# Designing a minibinder against a ketosteroid isomerase homolog

The starting design is a helical minibinder of 67 residues, modelled lying across the beta strands of its target, a ketosteroid isomerase homolog from Pseudomonadota. Every structure and shift in binding described here is a prediction, not a measurement.

Target sequence: MAAARGDPAAGAARLASASPGHTQRKRIGRFHDDAAHTRQNRSRMIETENGMTEDERAIRELVDTWISASQSGDIATVLSLMTDDVVFLVPGQAPFGKREFEASAGAMKGAGLDIEGGSEIEEICVLGDWAYLRNRIDMTIRAPGGAAPVRRQGRTLTILRKEADGRWRLARDANLVMPVPPESA

Starting binder: MTEEEKRERREGQRRGLAAAKRGELSPDEAEAVLKEIFATVDDYELMVEALDFLERNPEFLARARRR

In silico complex, binder last:
């Protein structure tokens, strides 16, 4: 725990979990299968829109706002999307909250780390005033100075709560994104 | 809450999740287990186990919700 304070790699992992869409390469992949599934993809989008509850829509908007705010470096907006007692869970670290998240985001931005990759929401499930969001991430982290890039991939589980003001906020986030061994590429 | 009470809560949550993974819980029981974990968890490994269950059981809780 104490040894990991201010660790740029830990900060990058936290931001990647909270900002899975730095690069939307997976959306371009839809283009590549278009010849065989264009009609099917349109049908799926319509059914998702037609079958989506207001709560699921709000959660998807929260994710979009999180991504865009993270990409623009708007840390204040990202902080506003989480509960006051938010808990982040990352491998090898003690649980941490908003204050450390903000410090890590600032440190990553100051260190010049560049994160490229994409994410896919695999499931949103709303159960009353709480919800969970399963996500899958594949990203590459590049440091200045020519060090070899580090590829990280894995899953995240995000817990959201609909607070008394009627807004959804992130309450817990477990980031299972780990470095990919070079051989497995 | 005391540290002993937290430890006992985590142990109960782990047992409940294990039962859900073995298919021994109804959808309502599994939802209750996961809701308690989600509301109180401060343990990375327990969240990993919960994620593993949800990944292997997509739509399980969504189907229960639609009832």
């Amino acid at each position: 725990m104490a040894a990991a304070r201010g660790d740029p790699a830990a900060g990058a992992a936290r931001l990647a979990s909270a900002s899975p869409g730095h690069t939307q390469r997976k959306r371009i992949g839809r283009f590549h299968d278009d010849a065989a599934h264009t009609r099917q993809n349109r049908s799926r989008m319509i059914e998702t829109e037609n079958g989506m509850t207001e709560d699921e829509r709000a959660i998807r908007e929260l994710v979009d706002t999180w991504i865009s705010a993270s990409q623009s470096g708007d840390i204040a907006t990202v902080l506003s999307l989480m509960t006051d007692d938010v808990v982040f869970l990352v491998p090898g670290q003690a649980p941490f909250g908003k204050r450390e998240f903000e410090a890590s985001a600032g440190a990553m931005k100051g260190a010049g780390l560049d994160i490229e990759g994409g994410s896919e929401i695999e499931e949103i499930c709303v159960l009353g005033d709480w919800a969970y969001l399963r996500n899958r991430i594949d990203m590459t982290i590049r440091a200045p100075g020519g060090a070899a890039p580090v590829r990280r991939q894995g899953r995240t589980l995000t817990i959201l709560r609909k607070e008394a003001d009627g807004r959804w906020r992130l309450a817990r986030d477990a980031n299972l994104v780990m470095p990919v061994p070079p051989e497995s590429a | 809450m005391t540290e002993e009470e937290k430890r006992e809560r985590r142990e109960g949550q782990r047992r409940g999740l294990a039962a859900a993974k073995r298919g021994e819980l109804s959808p309502d029981e599994a939802e209750a287990v996961l809701k308690e974990i989600f509301a109180t968890v401060d343990d990375y490994e327990l969240m990993v186990e919960a994620l593993d269950f949800l990944e292997r059981n997509p739509e399980f809780l969504a189907r229960a919700r639609r009832r």

The binder's third helix supplies much of the contact. Its Tyr44, Met47, Val48, Leu51 and Leu54 cover a largely hydrophobic patch that includes target Leu89, Leu157, Ile159 and Leu176, while its Glu55 pairs with target Arg155. From the second helix, binder Phe38 meets target Trp130, Tyr132 and Ile159, and the nearby backbone hydrogen bonds to target Arg172. The fourth helix rests on target Leu127.

Each variant is built on and compared with the working design, meaning the best so far. All changes are to the binder.

1. The first variant changes phenylalanine 38 to leucine and aspartate 52 to proline. Phe38 lies against target Trp130, Tyr132 and Ile159, while Asp52, in the third helix, grazes target Arg155. The modelled interaction gets weaker, so the starting design stays. No reliable pose emerges to explain why, though a proline could disrupt the helix and leucine offers less surface than the ring.

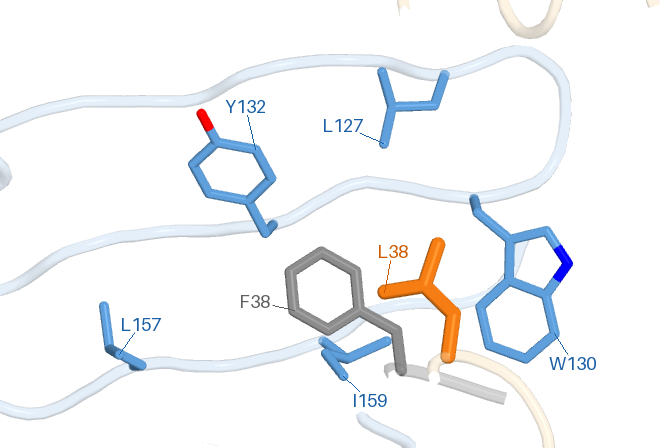
Phenylalanine 38 (old side chain, gray) to leucine (new, orange), with target residues including Trp130, Tyr132 and Ile159 in blue. These views use one predicted model apiece and draw its polar contacts as dashes; the text counts only contacts that most of the models share.

2. Next come leucine 54 to lysine and arginine 65 to leucine. Leu54 touches target Tyr132 and Leu157, and Arg65 reaches target Leu127 from the fourth helix. The pair underperforms in silico and is dropped. Leu65 keeps its partner, but Lys54 loses target Leu157, and the binder shifts, drawing Phe38 off the target's aromatic rings. A charge may fit poorly at this hydrophobic edge.

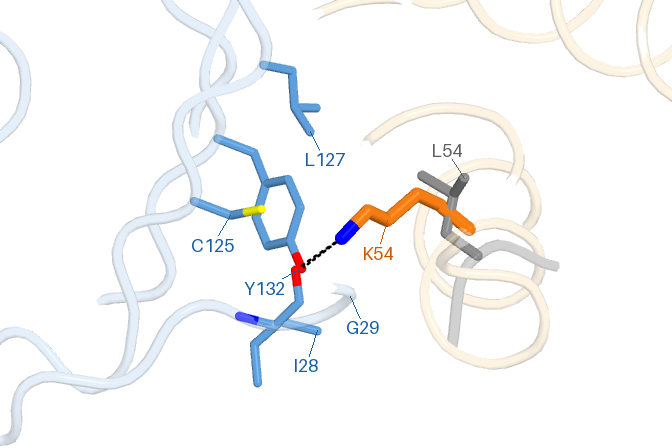
Leucine 54 to lysine near target Cys125, Leu127 and Tyr132, with the old binder overlaid on the new pose.

3. This variant changes aspartate 43 to serine, glutamate 49 to aspartate and phenylalanine 60 to leucine. Asp43, in a loop, brushes target Leu89, and the others, in the third and fourth helices, make no lasting contact. The result is a predicted gain, and all three are kept. The new residues add no contacts, but the binder resettles, bringing Met47 against target Arg172 and Leu51 against target Tyr132 while giving up some packing elsewhere. The benefit is probably indirect.

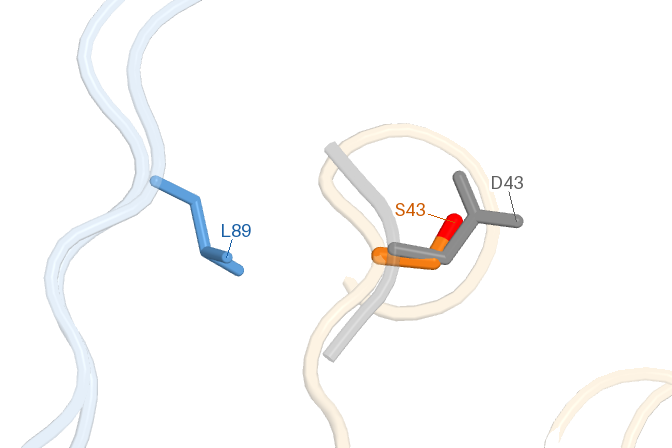
Aspartate 43 to serine beside target Leu89.

4. Two neighbors in the third helix change: methionine 47 to isoleucine and valine 48 to alanine. Met47 spans target Leu89, Leu157, Thr158, Ile159, Arg172 and Ala174, whereas Val48 only skims target Leu157. The modelled interface deteriorates sharply, and neither change stays. Ile47 reaches just Leu89 and Ile159 on the target, and the fourth helix loses target Leu127. A shorter, branched side chain probably cannot match methionine's reach, though Ala48 may contribute.

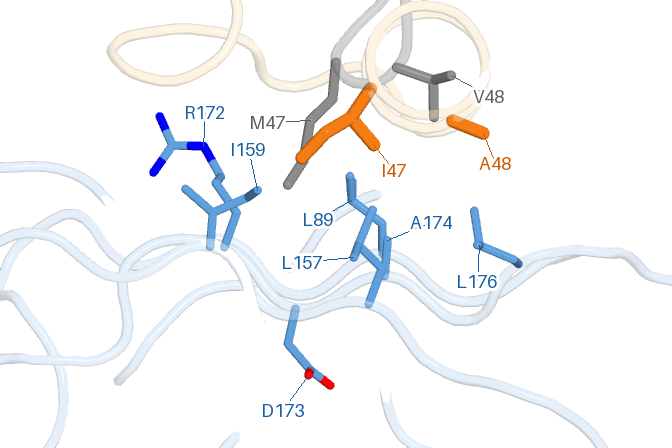
Methionine 47 to isoleucine and valine 48 to alanine, facing target Leu89, Leu157, Ile159 and Leu176.

5. Here the changes are lysine 21 to arginine, glutamate 36 to aspartate and alanine 39 to proline, across the first two helices. Only Ala39 steadily engages the target, through a backbone hydrogen bond to its Arg172. A large predicted loss rules the variant out. Pro39 keeps that bond and adds one to target Arg161, so the contacts do not explain the result. Proline may strain the second helix.

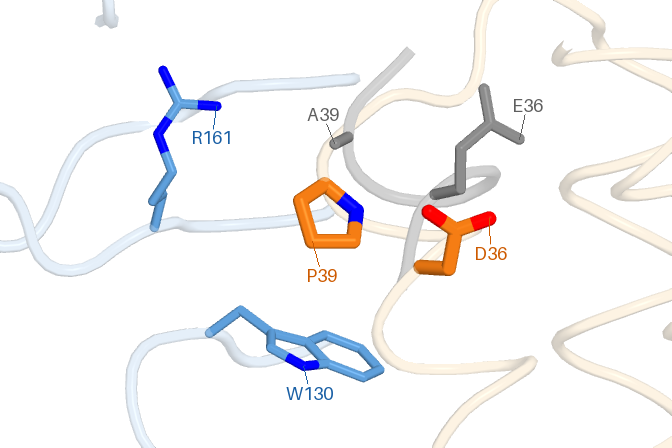
Alanine 39 to proline and glutamate 36 to aspartate, with target Trp130 and Arg161.

6. Isoleucine 37 to leucine is paired with tyrosine 44 to leucine. Ile37, in the second helix, has no regular target partner, while Tyr44 sits on target Leu89, Ala174 and Leu176. This variant outperforms the working design in silico and replaces it. Leu44 holds the same partners and adds target Pro91. A compact aliphatic side chain may suit this nonpolar corner, although its effect cannot be separated from that of Leu37.

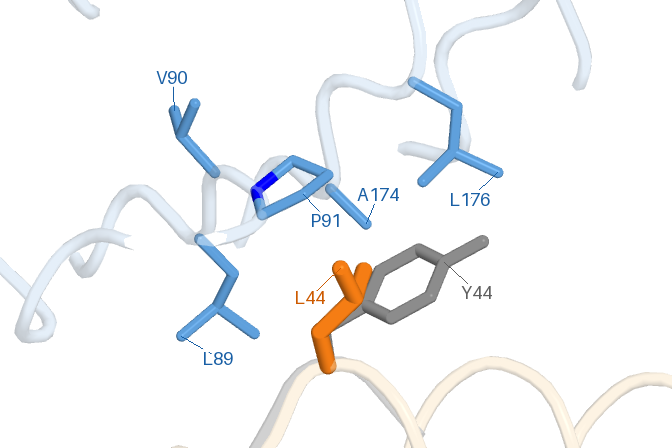
Tyrosine 44 to leucine among target Leu89, Pro91, Ala174 and Leu176.

7. The next pair is leucine 54 to tyrosine and glutamate 55 to isoleucine. Leu54 now touches target Trp130. Glu55, though near the like charge of target Glu123, hydrogen bonds to target Tyr132 and forms a salt bridge with target Arg134. The modelled interaction gets much weaker, and both are discarded. Tyr54 meets target Leu127 instead, and Ile55 merely rests on target Tyr132. Losing glutamate's polar bonds is a likely cost.

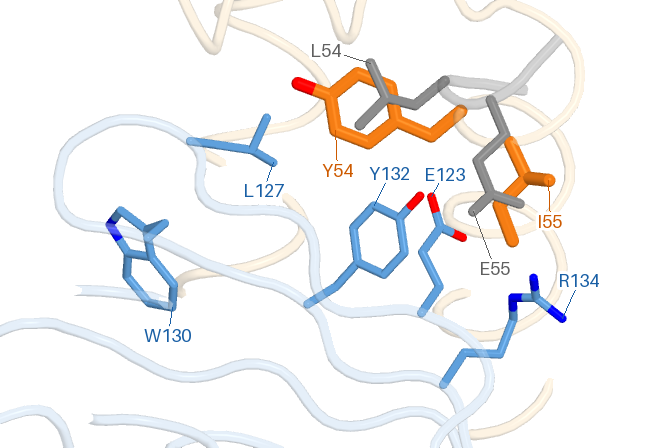
Glutamate 55 to isoleucine and leucine 54 to tyrosine, near target Leu127, Trp130, Tyr132 and Arg134.

8. Phenylalanine 38 to tyrosine comes with serine 43 to asparagine. Phe38 contacts target Trp130 and Ile159, and Ser43 lightly touches target Leu89. Together they are expected to hurt considerably, so the working design stands. Both positions keep their partners, while binder Leu61 loses target Leu127. That explains little, though tyrosine's hydroxyl may be costly to bury.

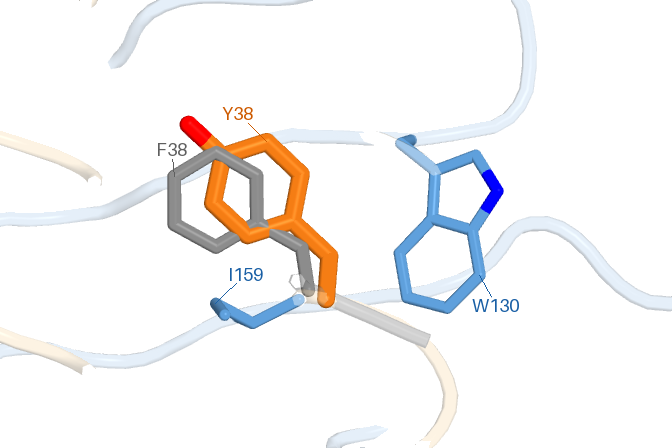
Phenylalanine 38 to tyrosine beside target Trp130 and Ile159.

9. This variant changes valine 41 to threonine and methionine 47 to valine. Val41, in a loop, leans on target Arg172 and bonds to it through the backbone, while Met47 stretches across the central patch. The predicted loss is large, and the pair is set aside. In a shifted pose, Thr41 keeps only the hydrogen bond, and Val47 touches only target Leu89 and Ala174. This again suggests that position 47 needs length.

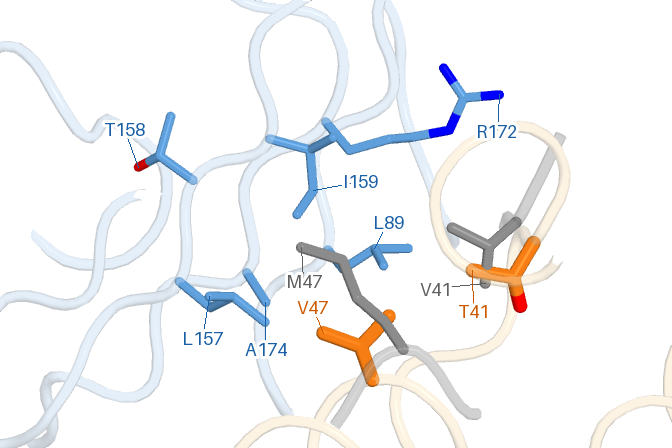
Methionine 47 to valine and valine 41 to threonine, with target Leu89, Leu157, Ile159, Arg172 and Ala174.

10. Two acidic residues change: glutamate 36 to aspartate and, in the loop before the fourth helix, glutamate 59 to glycine. Neither currently has a steady target contact. The modelled interface improves, and both carry forward. Gly59 grazes target Glu123 and the binder moves, trading some contacts for others, with Lys35 now on target Leu127, Val48 on target Leu176 and Leu51 on target Arg134. A more flexible loop, or less negative charge near target Glu123, could be responsible.

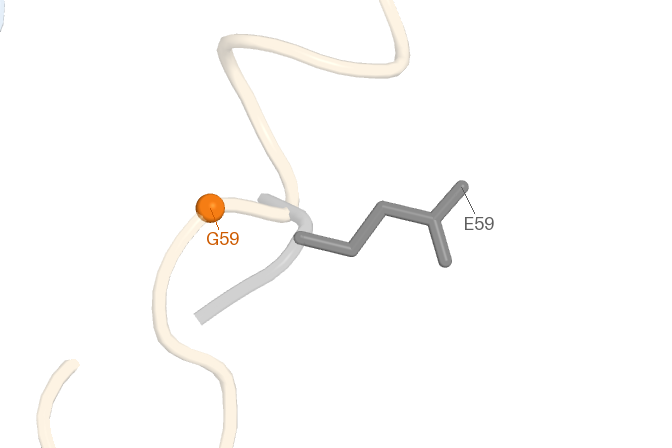
Glutamate 59 to glycine, with the old binder overlaid on the new pose and no target residue close enough to draw.

11. Three changes arrive together: lysine 35 to arginine, leucine 44 to proline and leucine 54 to methionine. Lys35, in the second helix, touches target Leu127. Leu44 covers target Leu89, Pro91 and Ala174, and Leu54 meets target Tyr132 and Leu157. The variant underperforms badly in silico and is dropped. Its placement is too uncertain to read contacts from, but proline may remove useful packing and distort the third helix.

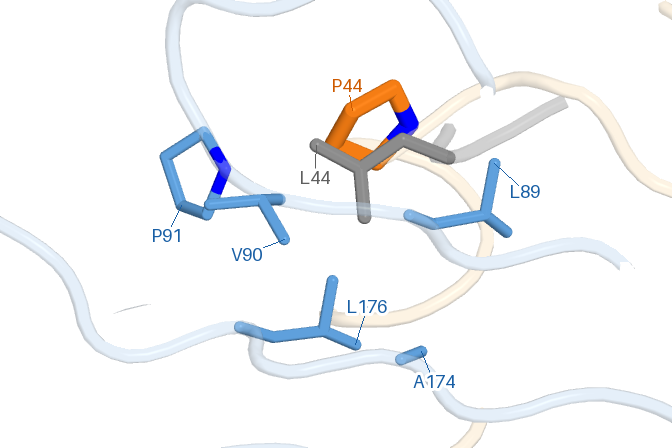
Leucine 44 to proline, with target Leu89, Pro91 and Ala174.

12. Threonine 40 to serine is combined with arginine 65 to valine. Thr40, ending the second helix, just reaches target Arg172, and Arg65 lies on target Leu127. Predicted binding is essentially unchanged, and the working design stays. Both contacts persist, suggesting that position 65 offers target Leu127 nonpolar surface and does not need its charge.

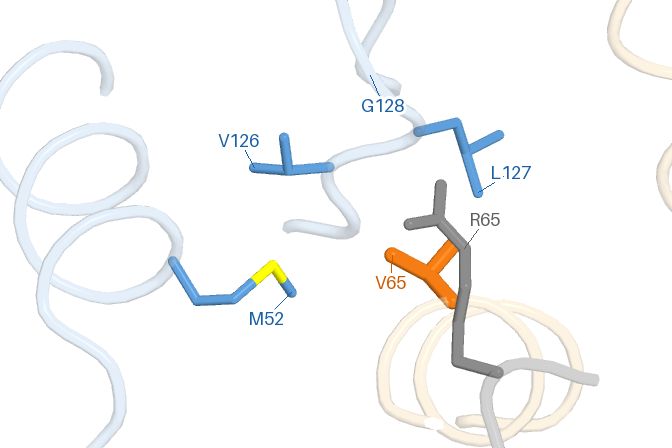
Arginine 65 to valine near target Val126, Leu127 and Gly128.

13. The changes here are alanine 39 to tyrosine and leucine 51 to isoleucine. Ala39 touches target Trp130 and bonds to target Arg172, while Leu51 lies among target Arg134, Arg155 and Leu157. The modelled interaction weakens, and neither is kept. Tyr39 adds a hydrogen bond to target Asp129, but Ile51 trades both arginines for target Tyr132, and binder Lys35 loses target Leu127. The lost packing may outweigh the new bond.

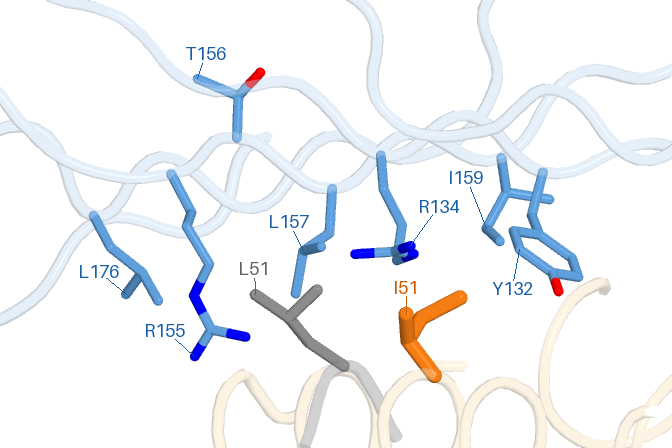
Leucine 51 to isoleucine among target Tyr132, Arg134, Arg155 and Leu157.

14. Lysine 35 to arginine returns, now with alanine 50 to glycine. Lys35 rests on target Leu127, and Ala50, in the third helix, skims target Leu157. A predicted loss leaves the working design as it is. Arg35 switches to a salt bridge with target Asp129, and the pose shifts: binder Met47 gains contacts, while Val48 and Leu54 each lose a partner. Glycine may loosen the helix, or arginine may pull the binder out of place.

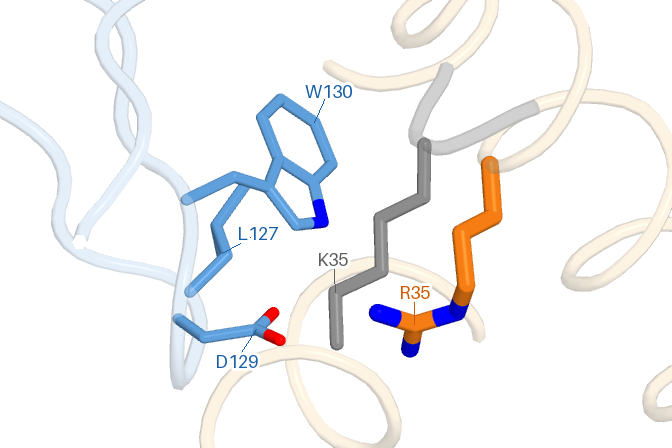
Lysine 35 to arginine, with target Leu127, Asp129 and Trp130.

15. This variant changes lysine 21 to alanine in the first helix and glutamate 45 to aspartate in the third. Neither old residue contacts the target consistently. The pair is expected to help and is adopted. The new residues make no steady contact either, so the reason is unclear.

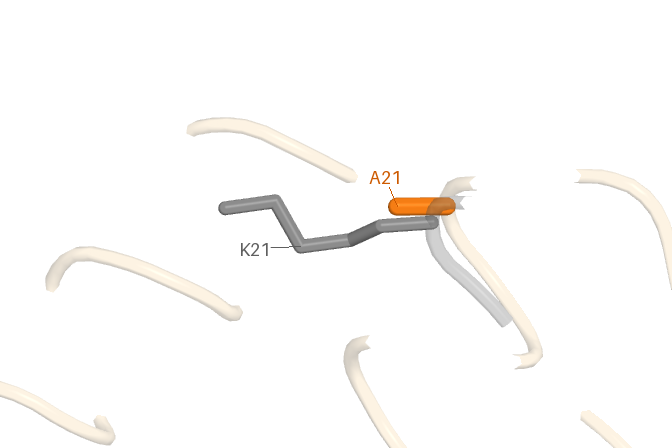
Lysine 21 to alanine, with no target residue near enough to show.

Variant 15 is the best design overall, with a large predicted gain over the start. It combines the changes from variants 3, 6, 10 and 15.

Final binder: MTEEEKRERREGQRRGLAAAARGELSPDEAEAVLKDLFATVDSLDLMVDALDFLERNPGLLARARRR

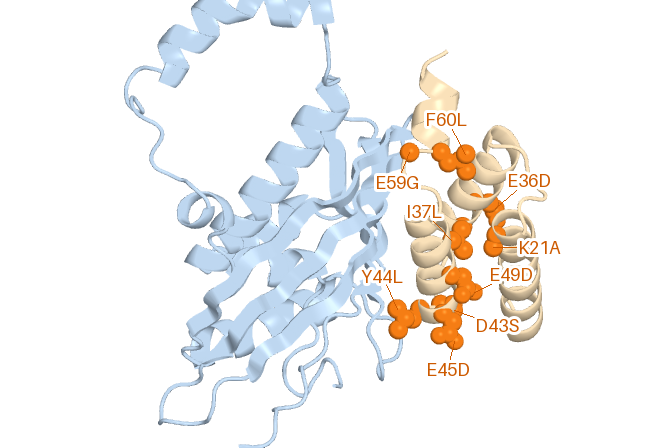
The final complex, with the target pale blue, the binder pale orange and side chains that differ from the start as orange spheres.

The predictions favor a binder that lays a hydrophobic helix face across the target's strands. That means leucine at 44 for target Leu89 and Pro91, a long, flexible methionine at 47 reaching target Leu157 and Ile159, valine at 48, and leucines at 51 and 54. Alongside, they favor phenylalanine at 38 against target Trp130, backbone hydrogen bonds from 39 and 41 to target Arg172, and nonpolar contact with target Leu127 from 35, 61 and 65. Acidic residues at 52 and 55 complement the target's cluster of Arg134, Arg136 and Arg155.

Because every variant combines changes, lessons about single positions remain inferences. Still, the predictions argue against proline or glycine within the contacting helices, short branched residues at 47, tyrosine at 38, a charge at 54 and a nonpolar residue at 55. Most retained changes lie at the rim or away from the target, so the predictions favor keeping the hydrophobic center largely intact while adjusting its surroundings.